# A nanobody at the helices and tail of an XRE family regulator

Target, an XRE family transcriptional regulator from Cyanophyceae: MSLKTKRLIDNNPQTNEYRIDALSEKPLEPLEYCQRWLEMSPDERGYRKACIAALAEATGLSERTIGNWGQNFERRPNYVVHILRMADMLNQIRKIVLPPDYPQK

Starting nanobody: QVQLVESGGGLVQPGGSLRLSCAASGRNLSSSKLNWVRQPPGKGLEWVSGIMIYINIATYADSVEGRFTIIRDNDKKMVYLQMTSLKTEDTAVYYCARTGGLTYKLSYEGQGTQVTVSS

Folding the sequences together gives this model.
């Protein structure tokens, strides 16, 4: 299987603003990362626990360490937001270049 | 979280054109790829095309590249598959599917839309 990539140019400035932000190298806070990548609503039971697991996978830090960052992870070390931006960009690249897994329907 | 409803299938002759629609709503669209997959008669699912919604990058299977174009309409929250130069081999049920979050697993809820290419 081979994939071909085609960039589509959108003339709508509002949608282009979204695209620019999605590819930005600016820092990404832990809660923002979770809101982008978790399949859960923030109101669902277990959301914070799922965030801790996702952040551990993205950073390589222990869940215990991440759990100590406060309720909304506000006490994270400063370097974490740069790691999370890099993880976010890598996640997007992987979706562009890798084929999907097929489900059983 | 995300609801996908596809439509627009029909019967066309070889060489014809058809436009499929997928209405997409829900959260976390910024990390989502919306995909068209198809199931030819008696065969398994085959990935056709996909689009990273926010960054507007589309990818295509070799078998459809140059003939199919995926189109995004953010205002209507719609994704389309414009099919041209259709062949009998394109006959299939077409599904709109999402790969969201941290997985590559396709998810879809619709019944699919039948495309039949026949003389």
């Amino acid at each position: 299987m081979s994939l071909k990539t085609k960039r589509l140019i959108d003339n709508n400035p509002q949608t282009n603003e979204y695209r620019i932000d999605a590819l930005s190298e600016k820092p990404l806070e832990p809660l923002e990362y979770c809101q982008r990548w978790l399949e859960m609503s923030p109101d669902e039971r277990g959301y914070r626990k799922a965030c801790i697991a996702a952040l551990a996978e993205a950073t390589g830090l222990s869940e215990r360490t991440i759990g100590n960052w406060g309720q909304n992870f506000e006490r994270r070390p400063n370097y974490v937001v740069h790691i999370l931006r890099m993880a976010d960009m890598l996640n997007q690249i992987r979706k562009i270049v890798l084929p999907p897994d097929y489900p059983q329907k | 979280q995300v609801q996908l409803v596809e439509s627009g299938g029909g019967l066309v002759q070889p060489g014809g054109s058809l436009r499929l629609s997928c209405a997409a709503s829900g959260r976390n669209l910024s990390s989502s790829k919306l995909n068209w997959v198809r199931q030819p008669p008696g065969k398994g699912l085959e990935w056709v095309s996909g689009i990273m919604i926010y960054i507007n990058i589309a990818t295509y299977a070799d078998s459809v590249e140059g003939r199919f174009t995926i189109i995004r309409d953010n205002d209507k929250k719609m994704v389309y598959l414009q099919m041209t130069s259709l062949k009998t081999e394109d006959t299939a049920v077409y599904y709109c599917a999402r790969t969201g979050g941290l997985t590559y697993k396709l998810s879809y809820e619709g019944q699919g839309t039948q495309v039949t290419v026949s003389s």

The target site includes helical surfaces around Arg36 and Trp37 and from Asn91 to Ile96, a loop carrying Glu39, the tail from Leu98 onward, and parts of the N-terminal region. All structures and binding outcomes here are computed, not measured.

Numbering is sequential along each chain and follows no antibody scheme. Every swap is made in the binder, starting from the incumbent, the best design so far, against which the variant is judged.

## The helical face and its margins

Binder Thr59 rests against target Lys4, and binder Leu102 against target Trp37 and Asn91. What happens with p.Thr59Arg and p.Leu102Asp together?

Computed binding drops sharply. No reliable pose emerges, so the new contacts are unknown. Burying a charge against tryptophan could be costly, but either swap may be responsible.

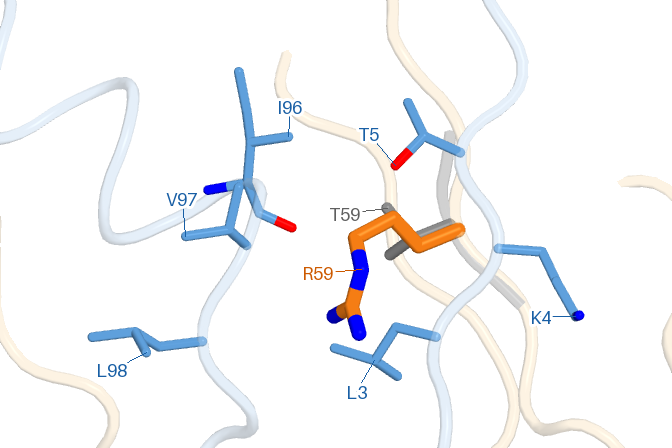
The p.Thr59Arg swap is laid onto the earlier pose near target Lys4 and Ile96, with the old side chain gray, the new one orange and target residues blue. Throughout, dashed lines are the polar contacts of just the one model drawn; some don't hold up in repeat predictions, and the text doesn't count them.

Binder Tyr54 touches target Ala22, while binder Thr59 still meets target Lys4. How do p.Tyr54Phe and p.Thr59Glu fare?

The variant ranks lower and cannot be placed with confidence. One swap removes a hydroxyl and the other adds a charge, but there are no contacts to show which matters.

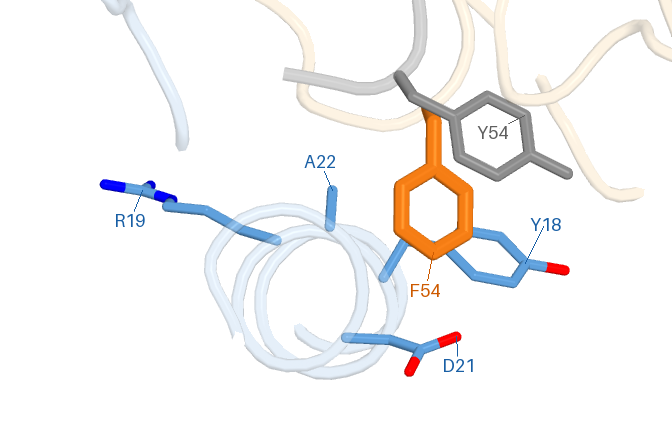
The p.Tyr54Phe swap is shown with target Tyr18, Arg19 and Ala22.

Binder Met52 nestles among target Gln92, Lys95 and Ile96. What does p.Met52Asn do?

It ranks far lower, again with an uncertain pose. Short, polar asparagine is probably a poor substitute for a flexible, nonpolar chain against this helix.

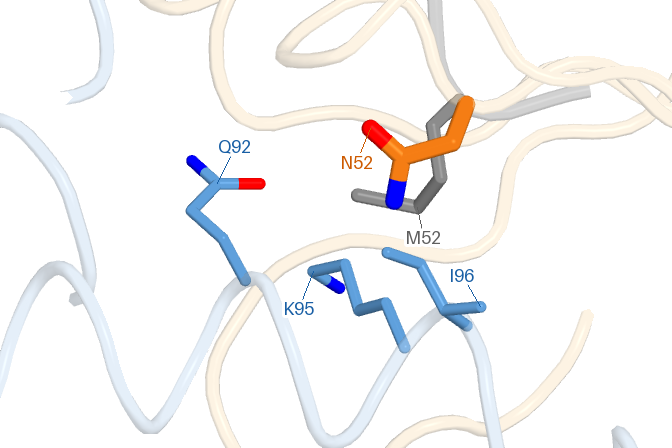
Target Gln92, Lys95 and Ile96 appear beside p.Met52Asn.

Binder Ser31 hydrogen-bonds to the target's Arg36 backbone and touches its Trp37. Binder Tyr104 lies against target Arg94, Lys95 and Leu98 and pairs backbones with target Asp101. What follows from p.Ser31Thr with p.Tyr104Asn?

Computed binding goes up greatly, and both swaps enter the incumbent. Thr31 keeps serine's contacts and adds packing against target Arg36, plausibly through its extra methyl group. Asn104 keeps the backbone pairing but trades the ring's contacts for a hydrogen bond to the target's Pro99 backbone and contact with its Pro100. Binder Lys33 also gains a bond to the target's Ile96 backbone. Neither swap can take sole credit.

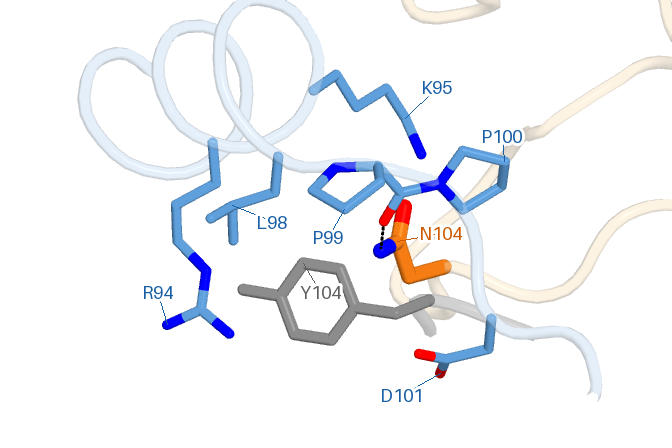
The p.Tyr104Asn swap is shown with target Arg94, Lys95 and Leu98 through Asp101.

In this incumbent, binder Met52 still contacts target Gln92, Lys95 and Ile96. How does p.Met52Asn fare here?

Computed binding again falls steeply. Asn52 hydrogen-bonds to target Gln92 and touches target Ile96, but the packing against target Lys95 is gone, and binder Trp47 loses target Tyr102. The new hydrogen bonds apparently cannot replace methionine's nonpolar coverage.

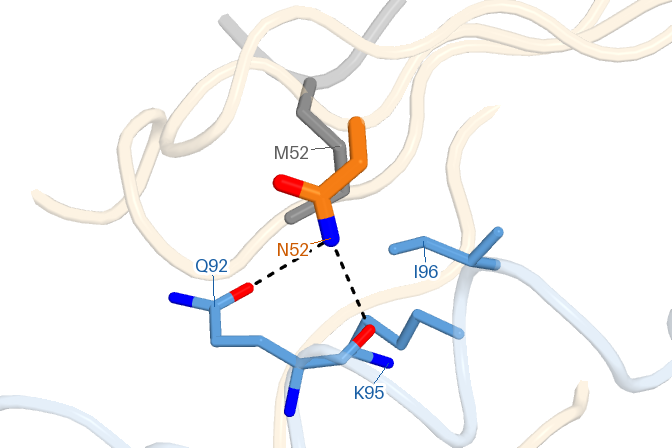
The p.Met52Asn swap is drawn among target Gln92, Lys95 and Ile96.

## Around the target's Arg36, Lys95 and Asp101

Binder Ser30 now only grazes target Arg36, while binder Tyr54 touches target Tyr18 and pairs backbones with target Arg19. Where do p.Ser30Glu and p.Tyr54Asp leave the design?

It ranks higher, and both swaps carry forward. In a shifted pose, Glu30 forms a salt bridge with target Arg36, while Asp54 has no lasting target contact. The charge pair is the likelier explanation, although the swaps are not separated.

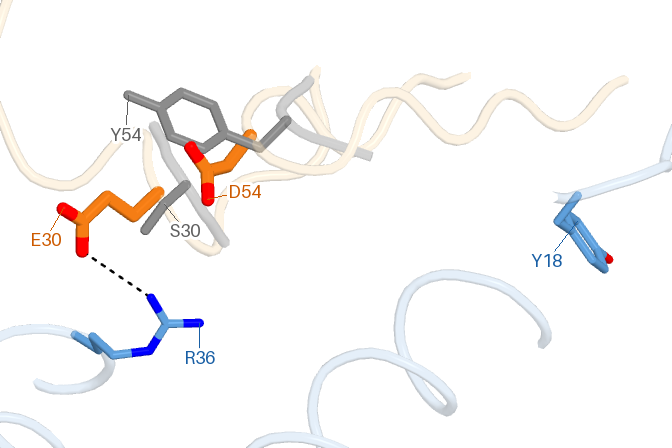
The p.Ser30Glu and p.Tyr54Asp swaps appear with target Tyr18 and Arg36.

Binder Thr31 contacts target Arg36 and Trp37, and binder Asn104 bonds to the target backbone at Pro99 and Asp101. What comes of p.Thr31Ser with p.Asn104Arg?

This pair ranks far lower. Ser31 keeps its hydrogen bond but loses packing against target Arg36. Arg104 keeps both bonds and adds a salt bridge to target Asp101, and binder Asp54 gains one to target Arg36. The missing methyl or arginine's bulk may outweigh these gains, but the contacts do not explain so large a fall.

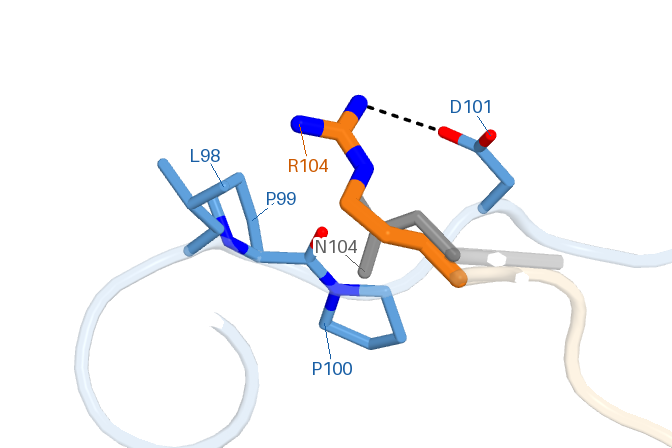
Target Leu98 through Asp101 are drawn beside p.Asn104Arg.

Binder Lys33 leans on target Lys95 and hydrogen-bonds to the target backbone at Lys95 and Ile96. What is the effect of p.Lys33Pro?

Computed binding goes down sharply. Pro33 still touches target Lys95 but cannot donate hydrogen bonds. The pose shifts, breaking the salt bridges from binder Glu30 and Arg98 to target Arg36 and Glu39, respectively, despite some new contacts elsewhere. Lysine's amino group probably anchors the binder to carbonyls at the helix end.

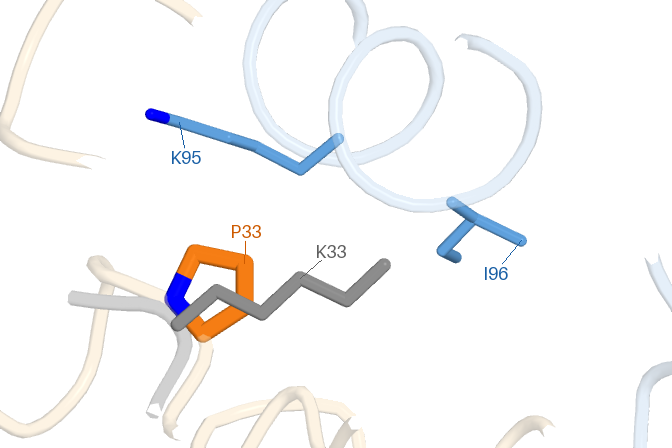
The p.Lys33Pro swap is shown with target Lys95 and Ile96.

Binder Glu30 holds a salt bridge with target Arg36. How does p.Glu30Trp compare?

It ranks lower. Trp30 lies against the arginine, but that contact seems to be worth less than an opposite charge.

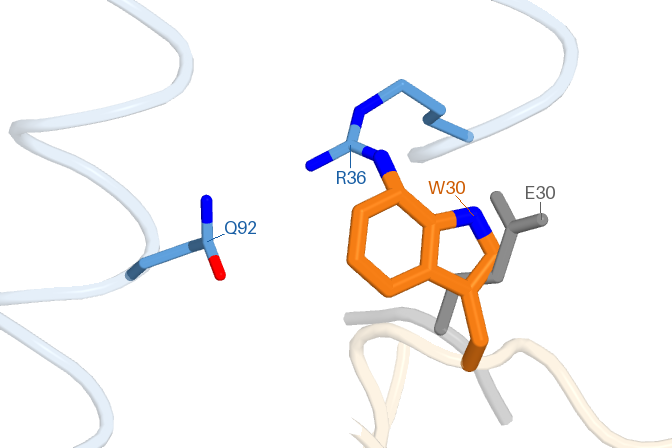
Target Arg36 and Gln92 appear with p.Glu30Trp.

## The binder's third loop and its neighbours

Binder Gly101 uses its backbone to hydrogen-bond with target Glu39 and Lys95. What does p.Gly101Pro change?

Computed binding goes down. The pose moves, and Pro101 touches target Trp37 and Glu39 without making either bond. Proline lacks an amide hydrogen and restricts backbone shape, which likely spoils this close approach.

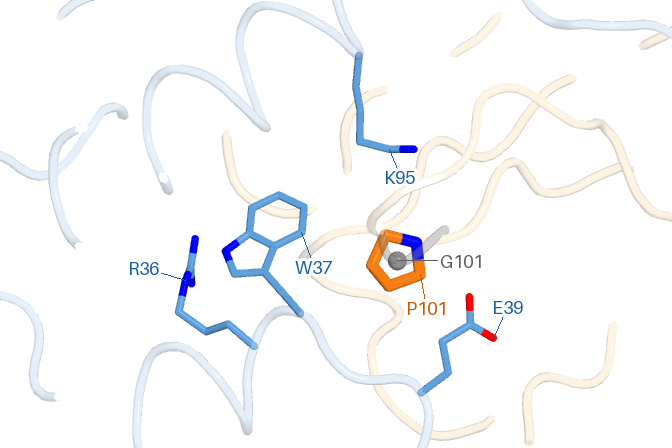
The p.Gly101Pro swap is drawn with target Trp37, Glu39 and Lys95.

Binder Leu102 meets target Trp37, and binder Tyr108 meets target Lys105. What results from p.Leu102Ile with p.Tyr108Phe?

The ranking is essentially unchanged, so the incumbent stays. Ile102 preserves the tryptophan contact, while Phe108 makes no consistent target contact. This suggests that a similar hydrophobic residue serves at 102 and that tyrosine's contact contributes little, unless opposing effects cancel.

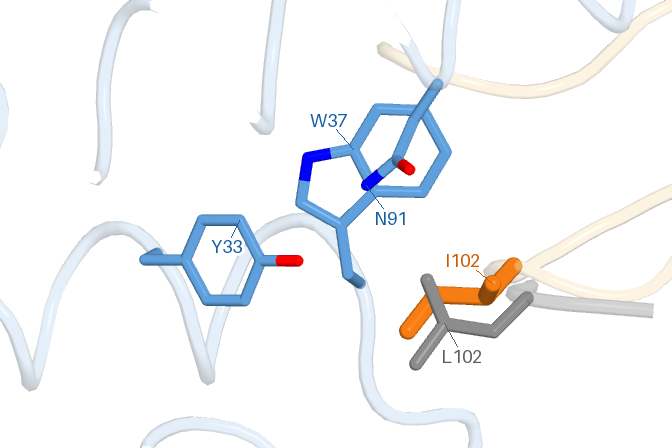
Target Tyr33, Trp37 and Asn91 are shown around p.Leu102Ile.

Binder Ile55 touches target Ala22, and binder Asn104 bonds to the target backbone at Pro99 and Asp101. How does the design respond to p.Ile55Gly and p.Asn104Phe?

It ranks far lower. Gly55 loses steady contact with the target. Phe104 keeps the backbone pairing but exchanges the target Pro99 bond for packing against target Arg94 and Lys95, much as the original tyrosine did. The pose shifts, and binder Met52 loses target Gln92. Lost packing at 55, bulk at 104, or both could be the cause.

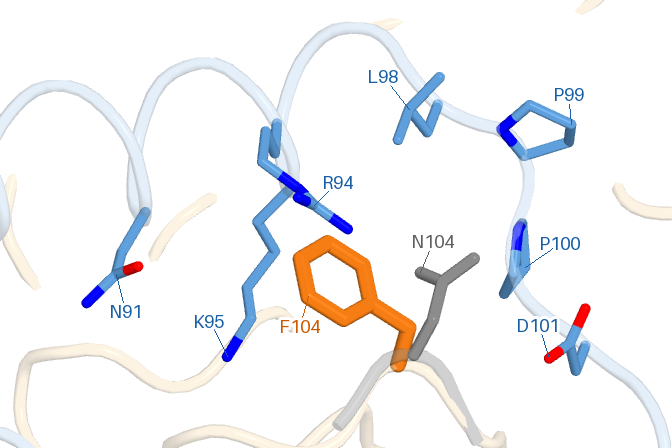
The p.Asn104Phe swap appears with target Arg94, Lys95, Pro99 and Asp101.

Binder Thr31 sits against target Arg36 and Trp37, and binder Met52 against target Gln92, Lys95 and Ile96. What about p.Thr31Ser with p.Met52Ile?

A large drop in computed binding follows. Ser31 keeps threonine's contacts this time, but Ile52 no longer reaches target Gln92. As the pose shifts, binder Asp54 replaces Glu30 as the partner of target Arg36. Branched isoleucine may fit less well than methionine, though serine could share the blame.

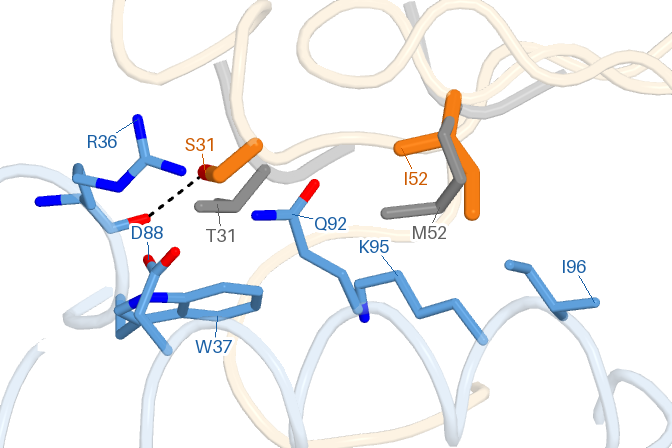
The p.Thr31Ser and p.Met52Ile swaps are shown with target Arg36, Trp37, Gln92, Lys95 and Ile96.

The backbone of binder Gly101 bonds to target Glu39 and Lys95, and binder Tyr108 rests on target Lys105. Where does a variant with p.Gly101Asp and p.Tyr108Arg rank?

It ranks far below the incumbent. In an altered pose, binder Asp101 keeps the backbone bonds but presses a negative charge against target Glu39, while Arg108 only brushes target Pro103. Repulsion at 101 is a plausible cause, though it is not isolated.

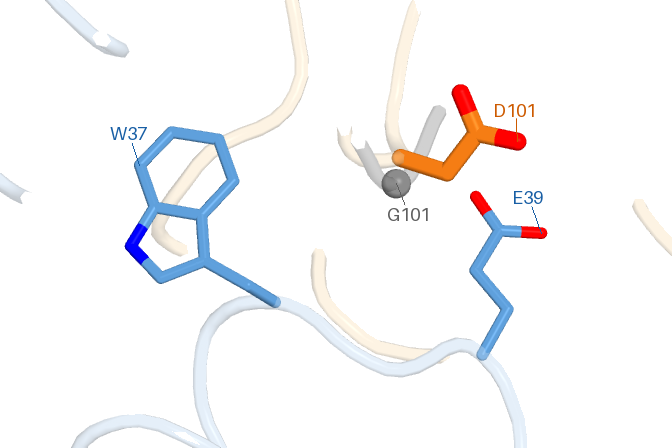
Target Trp37 and Glu39 are drawn beside p.Gly101Asp.

Binder Asn104 bonds through its side chain to the target's Pro99 backbone, and through its backbone to target Asp101. What does p.Asn104Gly do?

Computed binding stays about level, and the incumbent keeps asparagine. The pose shifts, with Gly104 retaining only the backbone pairing. The side-chain bond therefore looks dispensable, and any earlier benefit at this position may have come from removing tyrosine's bulk.

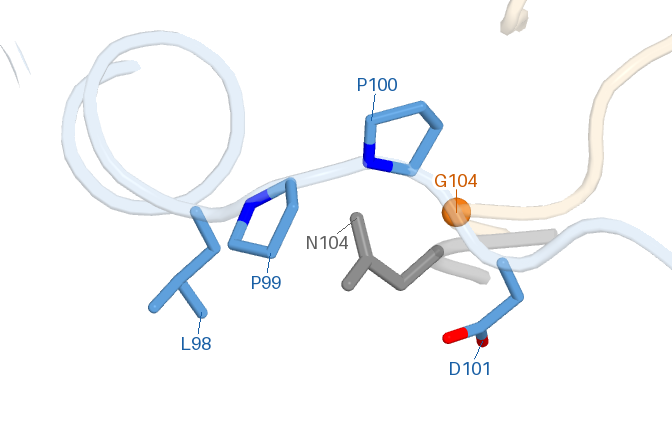
The p.Asn104Gly swap is shown along target Leu98 through Asp101.

Binder Tyr108 lies against target Lys105. What is the result of p.Tyr108Glu?

Computed binding goes up, making this variant the incumbent. Glu108 sits near the like-charged target Glu39, which does not explain the gain. The benefit may be indirect: binder Lys33 trades the target's Ile96 backbone for that of Leu98, and binder Asn35 meets target Pro100. Binder Thr31 also gains a backbone bond to target Lys95 as binder Thr103 loses one.

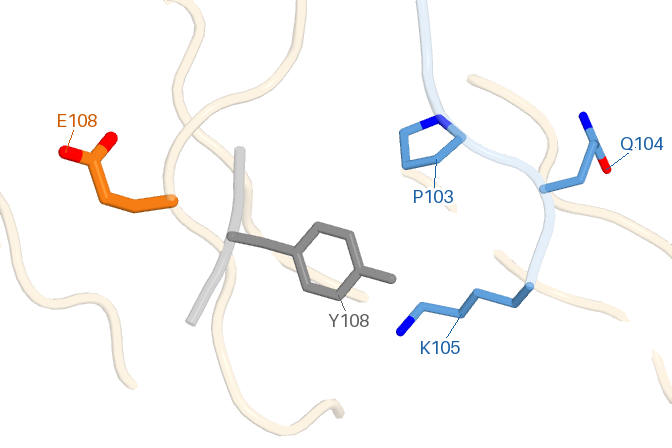
The p.Tyr108Glu swap appears with target Pro103, Gln104 and Lys105.

## The whole interface

The best design carries p.Ser30Glu, p.Ser31Thr, p.Tyr54Asp, p.Tyr104Asn and p.Tyr108Glu. It ranks far higher than the start, and its interface is predicted with confidence.

Final nanobody: QVQLVESGGGLVQPGGSLRLSCAASGRNLETSKLNWVRQPPGKGLEWVSGIMIDINIATYADSVEGRFTIIRDNDKKMVYLQMTSLKTEDTAVYYCARTGGLTNKLSEEGQGTQVTVSS

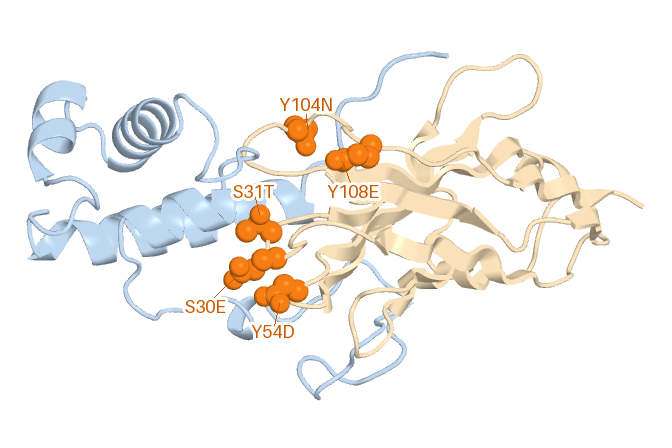
The final complex shows the target in pale blue, the binder in pale orange and the side chains that differ from the start as orange spheres.

Against the target's Gln92 to Ile96, the predictions favor a long nonpolar side chain, binder Met52, alongside a hydrogen-bond donor, binder Lys33. Around target Arg36 and Trp37, they favor an acid at binder position 30, probably threonine at 31, and leucine or isoleucine at 102. Near target Glu39, binder Gly101 supplies backbone bonding and binder Arg98, never varied, supplies a salt bridge.

The target's tail pairs with the binder backbone at 104 and 106 and rests on binder Leu45, Trp47 and Leu106. A small residue appears to suit binder position 104, and glutamate outranks tyrosine at 108 for uncertain reasons.

In the binder, the predictions disfavor asparagine at 52, proline at 33 or 101, and tryptophan in place of Glu30. On the weaker evidence of paired swaps, they also argue against aspartate at 101 or 102 and bulky side chains at 104.